# Reading a minibinder's interface with a bacterial oxidoreductase

The starting design is a 93-residue minibinder that lies along a strand of its target, a bacterial oxidoreductase, and rests a helix beside it.

Target sequence: MLPILGSGSSVILLSSLAAHASVGTLAAYAATKGAIDTLVKHFAAQLGPRGIRVNAVAPGVVDTDMSSFVKTDAGQKAAVNMQALQRVARPEDIGPVIAFLASDEARWITGDSVRVDGGSKL

Starting binder: SPPPPVKGIPYVDVRKEDGLWRLYLVEKDGEEIPLMTRGKKPRAYKFKSASDAAVEALEVLDDDPDVLGIRVNDGRRVSVVVPVEKLAKLLAQ

Predicted structure:
């Protein structure tokens, strides 16, 4: 992947989209987020001189086609209890952020981790 | 012209071709398979926006544990989306 990158390219690290609900512990998720933030800054500094941007996207709970519990009323209520926005995210809430970070419109954004989680308390 | 397929890793290639965004599954051997809509008469995905293409690519990434990432290819530059939990495996390639 890296050898095909050139000036204006964007690297987007995605903290788990589907595995969030299956991880089983919020502490493990929080620890990996801290590591991702550090890694993003490191790669952005290393690749910036080549004109390559590096950012992370950190989704919260997302209702995907593979989700089962999140689709239930109980799963919906549990998820929204932890967040400011009062619905569970869909892939349609995440994809446009990815497209934006990959685009020239995000050309001055590098080294940052963007939470796309509806204001999750986590 | 689009950069060649990366071999050794399965990924989704999101390509802009002739003004439309198309999706390919690139297999480990580099074979490119157009991703197809579901239903009675499958058709190759064609999106007018990168955003809509990215949504479908994310669903594929979520659905298939063998898919290691997404390449976004606008004909000039390549960008990549890598799930953090797959990063070590991808770097070992």
């Amino acid at each position: 992947m890296l050898p095909i990158l050139g000036s204006g390219s964007s690297v987007i690290l995605l903290s788990s989209l589907a595995a969030h609900a299956s991880v089983g512990t919020l502490a493990a998720y929080a620890a990996t987020k801290g590591a991702i933030d550090t890694l993003v800054k490191h790669f952005a500094a290393q690749l910036g001189p080549r004109g390559i941007r590096v950012n992370a996207v950190a989704p919260g709970v997302v209702d995907t086609d593979m989700s089962s519990f999140v689709k239930t009323d109980a799963g919906q209520k549990a998820a929204v209890n932890m967040q400011a926005l009062q619905r569970v995210a869909r892939p349609e809430d995440i994809g446009p952020v990815i497209a934006f970070l990959a685009s020239d419109e995000a050309r001055w954004i590098t080294g940052d981790s963007v939470r796309v989680d509806g204001g999750s308390k986590l | 012209s689009p950069p060649p397929p990366v071999k050794g890793i399965p990924y989704v290639d999101v390509r802009k071709e002739d003004g439309l965004w198309r999706l390919y599954l690139v297999e480990k051997d580099g074979e490119e398979i157009p991703l197809m809509t579901r239903g009675k008469k499958p058709r190759a995905y064609k999106f007018k926006s990168a955003s809509d293409a990215a949504v479908e690519a994310l669903e594929v990434l979520d659905d298939d544990p063998d898919v290691l990432g997404i390449r976004v290819n606008d004909g000039r530059r390549v960008s990549v989306v890598v799930p953090v939990e797959k990063l070590a495996k991808l770097l070992a390639q």

Everything here is computed rather than measured, so read each effect on binding as a prediction drawn from modelled structures.

The binder's fifth strand, around Val80 to Val82, pairs through backbone hydrogen bonds with the target strand running from Ser10 to Leu14. The binder's first helix lies against target Pro91 to Ile98 and reaches the target loop at Thr64 to Met66. Nearby, binder Arg77 forms a salt bridge with target Asp104. Each variant is compared with the best design so far, which we call the parent sequence.

## V6W and V55L

Binder Val6 sits in a loop against target Ile4, and Val55, in the first helix, rests on target Pro91 and Glu92. Is enlarging both, with V6W and V55L, bad news for binding?

Yes, the prediction is very bad news. Trp6 only grazes target Ile4, while Leu55 meets target Pro91 and Gly95. Binder Ala54 loses target Gly95, and binder Ile9 and Tyr11 lose target Met1. The added bulk may unsettle a close fit, though either replacement could be responsible.

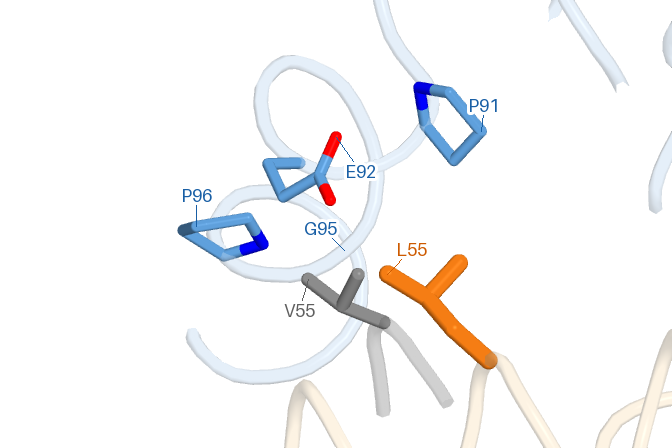
V55L near target Pro91, Glu92 and Gly95, with the old side chain gray, the new one orange and target residues blue. Here and below, any dashes link polar atoms that lie close in one sampled model; the text goes by what most predictions agree on, which may be fewer bonds.

## V55E and R71E

Besides Val55 on target Pro91 and Glu92, the binder has Arg71, in its fourth strand, against target Ile4. If it carried V55E and R71E, would it hold on more firmly?

No, far less firmly in the prediction, which finds no reliable placement for it. Glu55 would bring a negative charge beside target Glu92, a plausible source of repulsion, but Glu71 may also contribute.

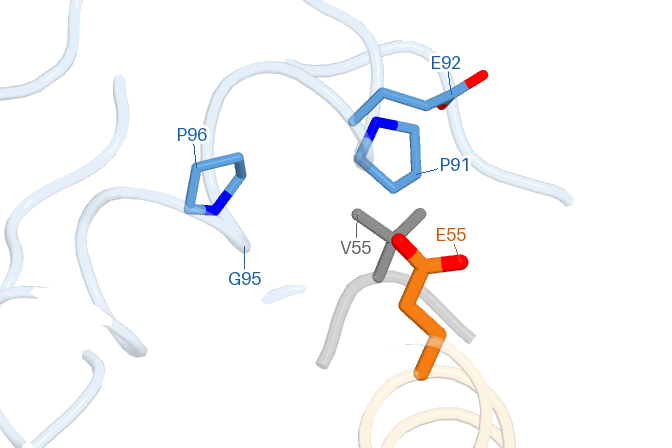
V55E beside target Pro91, Glu92, Gly95 and Pro96.

## R77F and E85A

Binder Arg77, in a loop, touches target Gly8 and pairs with target Asp104. Glu85, in the binder's second helix, leans on target Ser16. Would you keep R77F with E85A, or drop it?

Drop it; predicted binding suffers greatly, and the docking becomes uncertain. Phenylalanine cannot form the salt bridge, and alanine has little reach, so both ends of the paired strand may lose support.

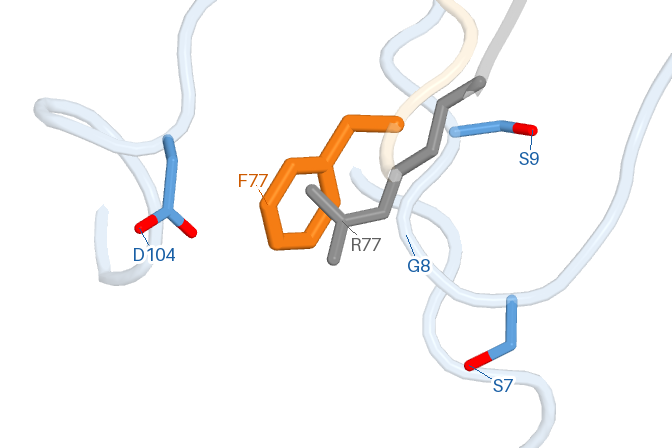
R77F near target Gly8, Ser9 and Asp104.

## V6D and R77D

Could aspartates give a tighter hold, with V6D at the contact with target Ile4 and R77D at the salt bridge to target Asp104?

No, a looser hold is predicted. Asp6 makes no lasting contact, and Asp77 keeps target Gly8 but loses the bridge. New hydrogen bonds from binder Val78 and Ser79 apparently do not compensate. An acid probably suits neither a greasy isoleucine nor another acid as a neighbour.

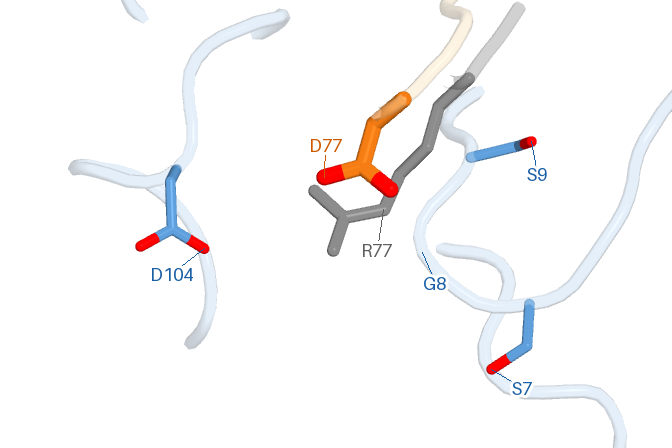
R77D with target Gly8, Ser9 and Asp104.

## A54G and V81T

Binder Ala54 sits against target Gly95, while Val81, on the paired strand, nestles among target Ile12, Leu14 and Ile98. Do A54G and V81T spell trouble for binding?

Yes, serious trouble is predicted, and no dependable complex emerges. Threonine resembles valine in shape but would put a hydroxyl among hydrocarbon side chains. Glycine removes a methyl group and tends to loosen helices. Either could explain the loss.

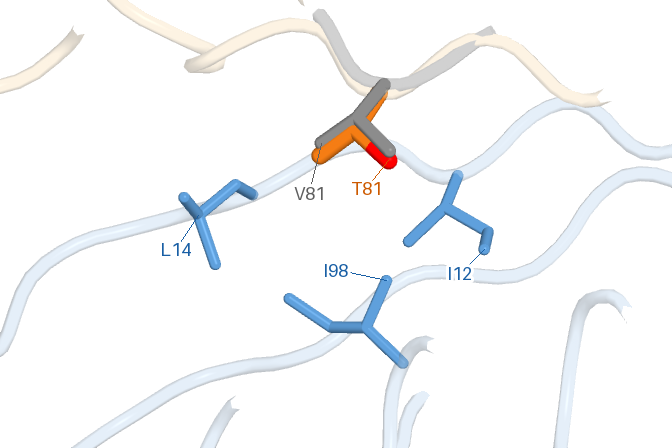
V81T among target Ile12, Leu14 and Ile98.

## S51A and P83E

Ser51, in the binder's first helix, contacts target Pro96. Pro83, at the end of the paired strand, only brushes target Leu14. With S51A and P83E, would the binder grip more firmly?

Yes, a firmer grip is predicted, and this variant becomes the parent sequence. Ala51 keeps target Pro96, and Glu83 touches and hydrogen-bonds to target Ser16. Binder Glu85 also gains target Ser15 and a hydrogen bond to the Ser16 backbone. Alanine may suit the helix and the nonpolar proline ring, while glutamate suits the serine-rich loop; we cannot divide the credit.

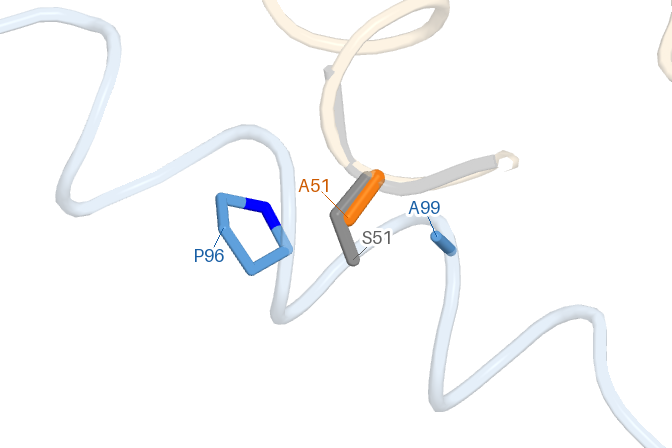
S51A next to target Pro96 and Ala99.

## A51S and E83F

Now A51S restores serine against target Pro96, and E83F replaces the glutamate bonded to target Ser16. Keep this variant or drop it?

Drop it; modelled binding falls sharply. Ser51 still touches target Pro96, and Phe83 spreads over target Leu14, Ser15 and Ser16, but without the hydrogen bond. Binder Asp62 also loses target Thr64 and Met66. The ring may be shifting the binder, so touching more residues need not mean fitting better.

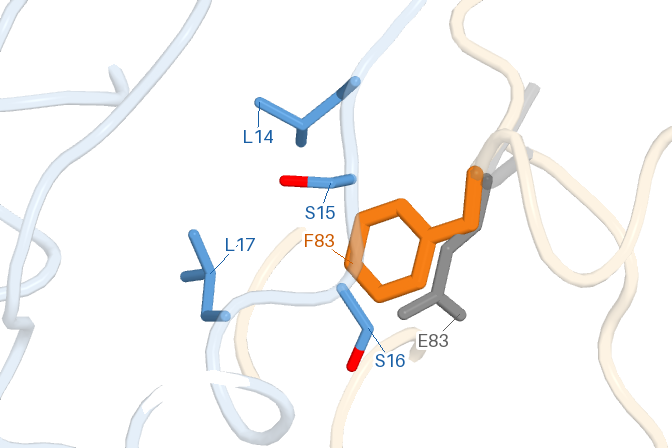
E83F along target Leu14, Ser15, Ser16 and Leu17.

## V55Q and V81W

In the parent sequence, Val55 lies on target Pro91 and Glu92, and Val81 on target Ile12 and Leu14. Could V55Q and V81W tighten the hold?

No, the expected hold is much looser, with no trustworthy binding position. Tryptophan is hydrophobic but probably too large for a site that fits valine, and glutamine may be too long for the helix contact.

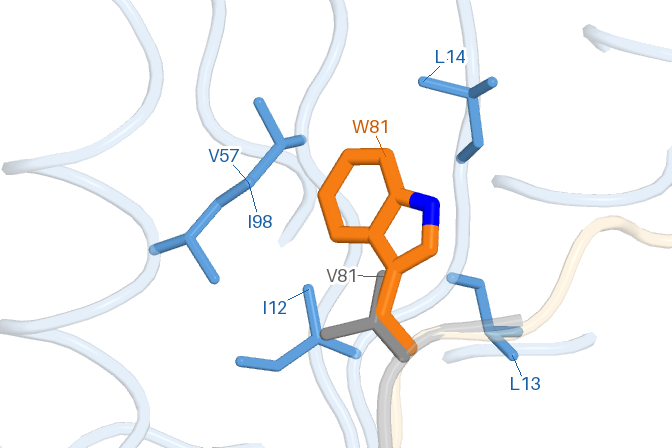
V81W among target Ile12, Leu14 and Ile98.

## V80D and E83I

Binder Val80 makes backbone hydrogen bonds to target Ser10 and Ile12 while touching target Val11, and Glu83 bonds to target Ser16. Are V80D and E83I bad news?

Yes, predicted binding is far weaker, and the binder finds no convincing seat. Aspartate is a poor strand former and would place charge against a hydrophobic neighbour. Isoleucine, meanwhile, cannot supply the side-chain hydrogen bond.

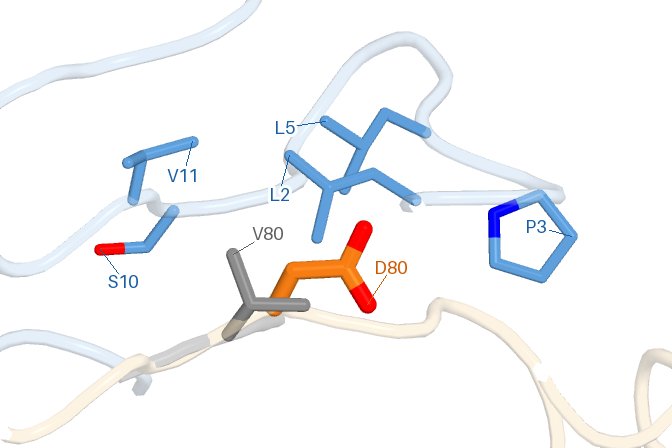
V80D, laid onto the parent's pose, near target Leu5, Ser10 and Val11.

## A54S and E59A

Binder Ala54 touches target Gly95. Further along the helix, Glu59 touches target Pro91 and lies near the like-charged target Asp65. Would A54S with E59A hold more firmly?

No, less firmly, by the prediction. Ser54 still meets target Gly95, but Ala59 has no consistent partner. Any relief from charge repulsion seems outweighed by the lost proline contact, the new hydroxyl at position 54, or both.

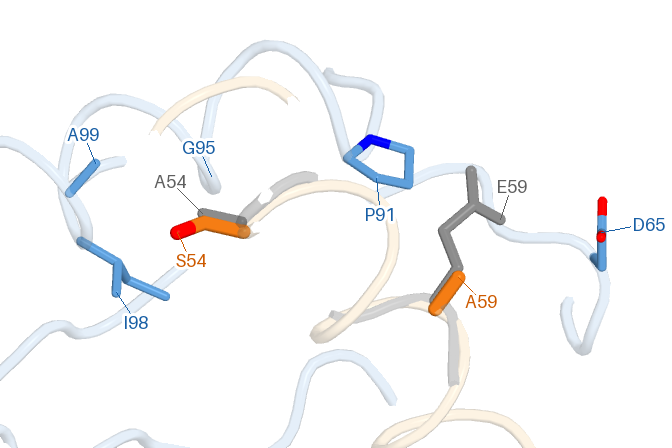
A54S and E59A with target Asp65, Pro91 and Gly95.

## A50L and V55T

Ala50, in the binder's first helix, scarcely reaches target Ala99, and Val55 rests on target Pro91 and Glu92. Would you keep A50L with V55T?

Keep it; predicted binding improves, making this the parent sequence. Leu50 now sits against target Ala99, and Thr55 preserves valine's contacts, although binder Glu83 loses its hydrogen bond to target Ser16. Leucine plausibly fills spare room while threonine retains a compact, branched shape.

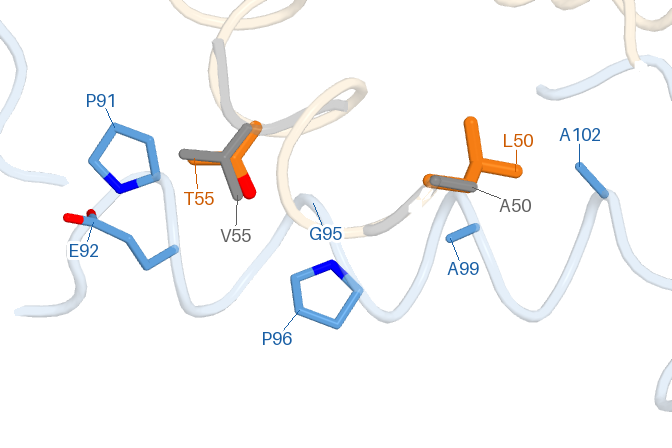
A50L and V55T along target Pro91, Glu92 and Ala99.

## V6I and V80Q

Binder Val6 now just skims target Ile4, while Val80 touches target Met1 and Val11 as part of the strand pairing. Could V6I and V80Q give a tighter hold?

No, a far looser one is predicted. Ile6 finds no stable contact. Gln80 keeps the backbone hydrogen bonds but exchanges target Met1 and Val11 for Leu5, and binder Glu85 loses target Ser16. Backbone pairing alone seems insufficient; position 80 probably needs a nonpolar side chain too.

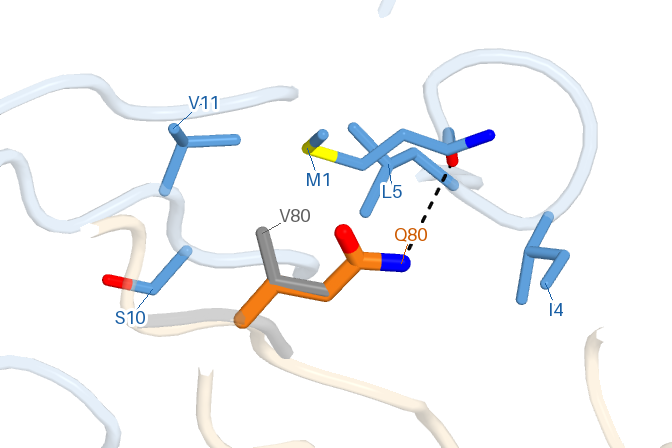
V80Q near target Met1, Leu5 and Val11.

## L58D and D62L

Binder Leu58 lies against target Ile94 and Ile98. One helical turn on, Asp62 hydrogen-bonds to target Thr64 and touches target Leu17 and Met66. Does swapping them, with L58D and D62L, hurt binding?

Yes, the model expects it to. Asp58 retains only target Ile98, and Leu62 makes glancing contacts without the hydrogen bond, though binder Asp63 now bonds to target Thr64. The swap likely mismatches both sites, putting charge on a greasy patch and hydrocarbon beside a polar partner.

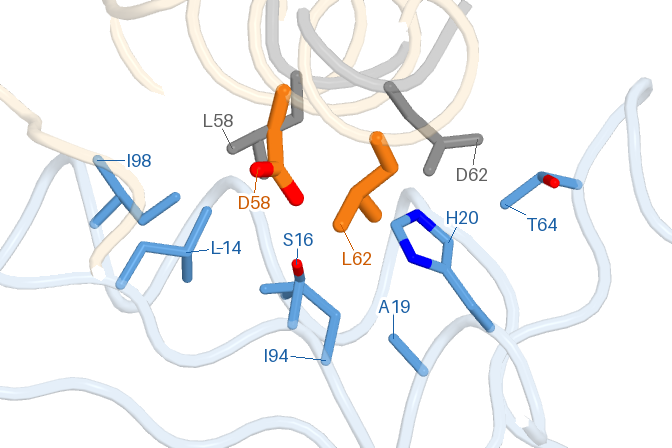
L58D and D62L with target Ser16, Thr64, Ile94 and Ile98.

## E59R and D63E

Binder Glu59 touches target Pro91 near the acidic target Asp65, and Asp63 touches target Met66. Given E59R and D63E, would the binder hold more firmly?

Yes, more firmly in the prediction, and both replacements pass into the parent sequence. Arg59 keeps target Pro91 and forms a salt bridge with target Glu92. Glu63 keeps target Met66, though it lies near target Asp65. The charge reversal is the likelier benefit in these acidic surroundings, but it is not tested alone.

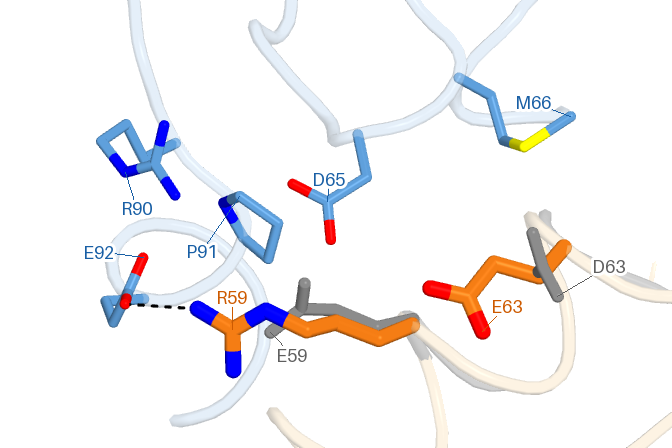
E59R and D63E near target Asp65, Met66, Pro91 and Glu92.

## A54V and L91A

Binder Ala54 contacts target Gly95, whereas the binder's Leu91, in its second helix, has no regular target partner. Keep A54V with L91A, or drop it?

Either way; predicted binding hardly shifts, and the parent sequence stays. Val54 adds a contact with target Ile98, and Ala91 remains out of contact. There appears to be room for valine at position 54, without evident benefit.

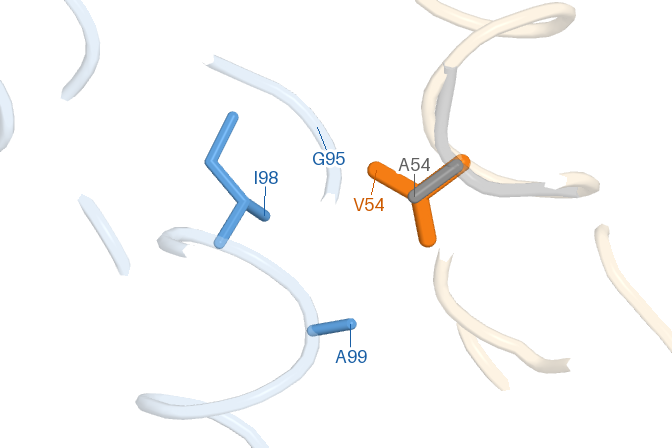
A54V near target Gly95, Ile98 and Ala99.

## T55V and V82I

Binder Thr55 rests on target Pro91 and Glu92, and the backbone of Val82 pairs with target Ile12 and Leu14. Could T55V and V82I tighten the hold?

No, the modelled hold stays similar, so neither is carried forward. Val55 makes the same contacts, and Ile82 keeps the pairing while adding target Leu13. Valine and threonine look interchangeable here, which suggests, without proving, that Leu50 supplied the earlier gain.

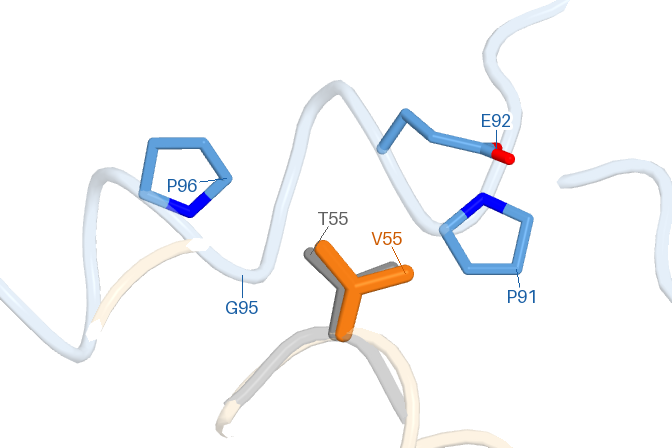
T55V beside target Pro91, Glu92, Gly95 and Pro96.

## R76A and L87R

Arg76, in a binder loop, forms a salt bridge with target Asp104, while Leu87, in the second helix, has no steady partner on the target. Are R76A and L87R bad news?

Yes, weaker binding is predicted. Neither new residue holds a target contact. Binder Leu58 loses target Ile98, and binder Glu85 loses some of its hold on target Ser15 and Ser16. The missing salt bridge is the simplest explanation, though Arg87 might also disturb the binder's own helix.

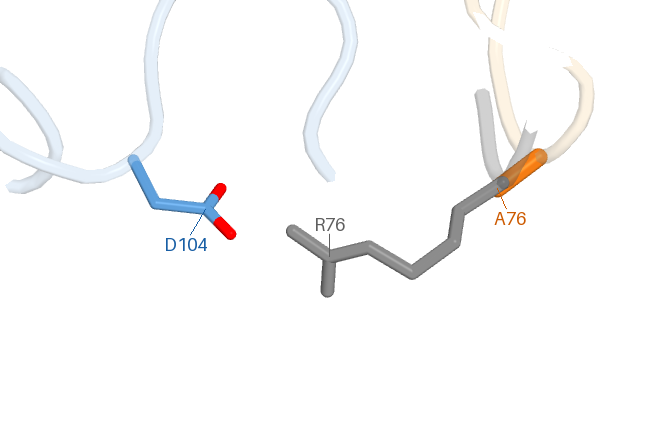
R76A with target Asp104.

## What this target asks of a binder

The best design carries A50L, S51A, V55T, E59R, D63E and P83E. It is predicted to bind far better than the starting design, with a confidently modelled interface.

Final binder: SPPPPVKGIPYVDVRKEDGLWRLYLVEKDGEEIPLMTRGKKPRAYKFKSLADAATEALRVLDEDPDVLGIRVNDGRRVSVVVEVEKLAKLLAQ

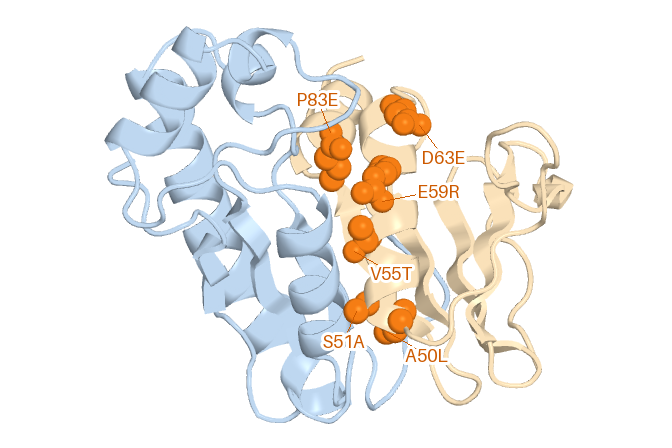
The final complex, with the target pale blue, the binder pale orange and side chains that differ from the start as orange spheres.

Because the replacements come in pairs, lessons about single positions remain inferences. The predictions favor a binder strand paired with target Ser10 to Leu14, with modest, branched hydrophobic side chains at binder positions 80 to 82. Polar or charged residues at 80, and threonine or tryptophan at 81, appear only in much poorer variants.

Along the binder's helix, they favor leucine at 50 and 58, facing target Ala99 and the Ile94 and Ile98 patch, alanine at 51, alanine or valine at 54, and valine or threonine at 55. Longer side chains at 55, and glycine or serine at 54, are best avoided.

Around this core, the predictions favor matched polar groups: binder Arg59 for target Glu92, Arg76 and Arg77 for target Asp104, Asp62 for target Thr64, and glutamates at 83 and 85 along the target's Ser15 and Ser16 loop. Avoid trading these partners for hydrophobic groups, or pressing charge into the nonpolar centre.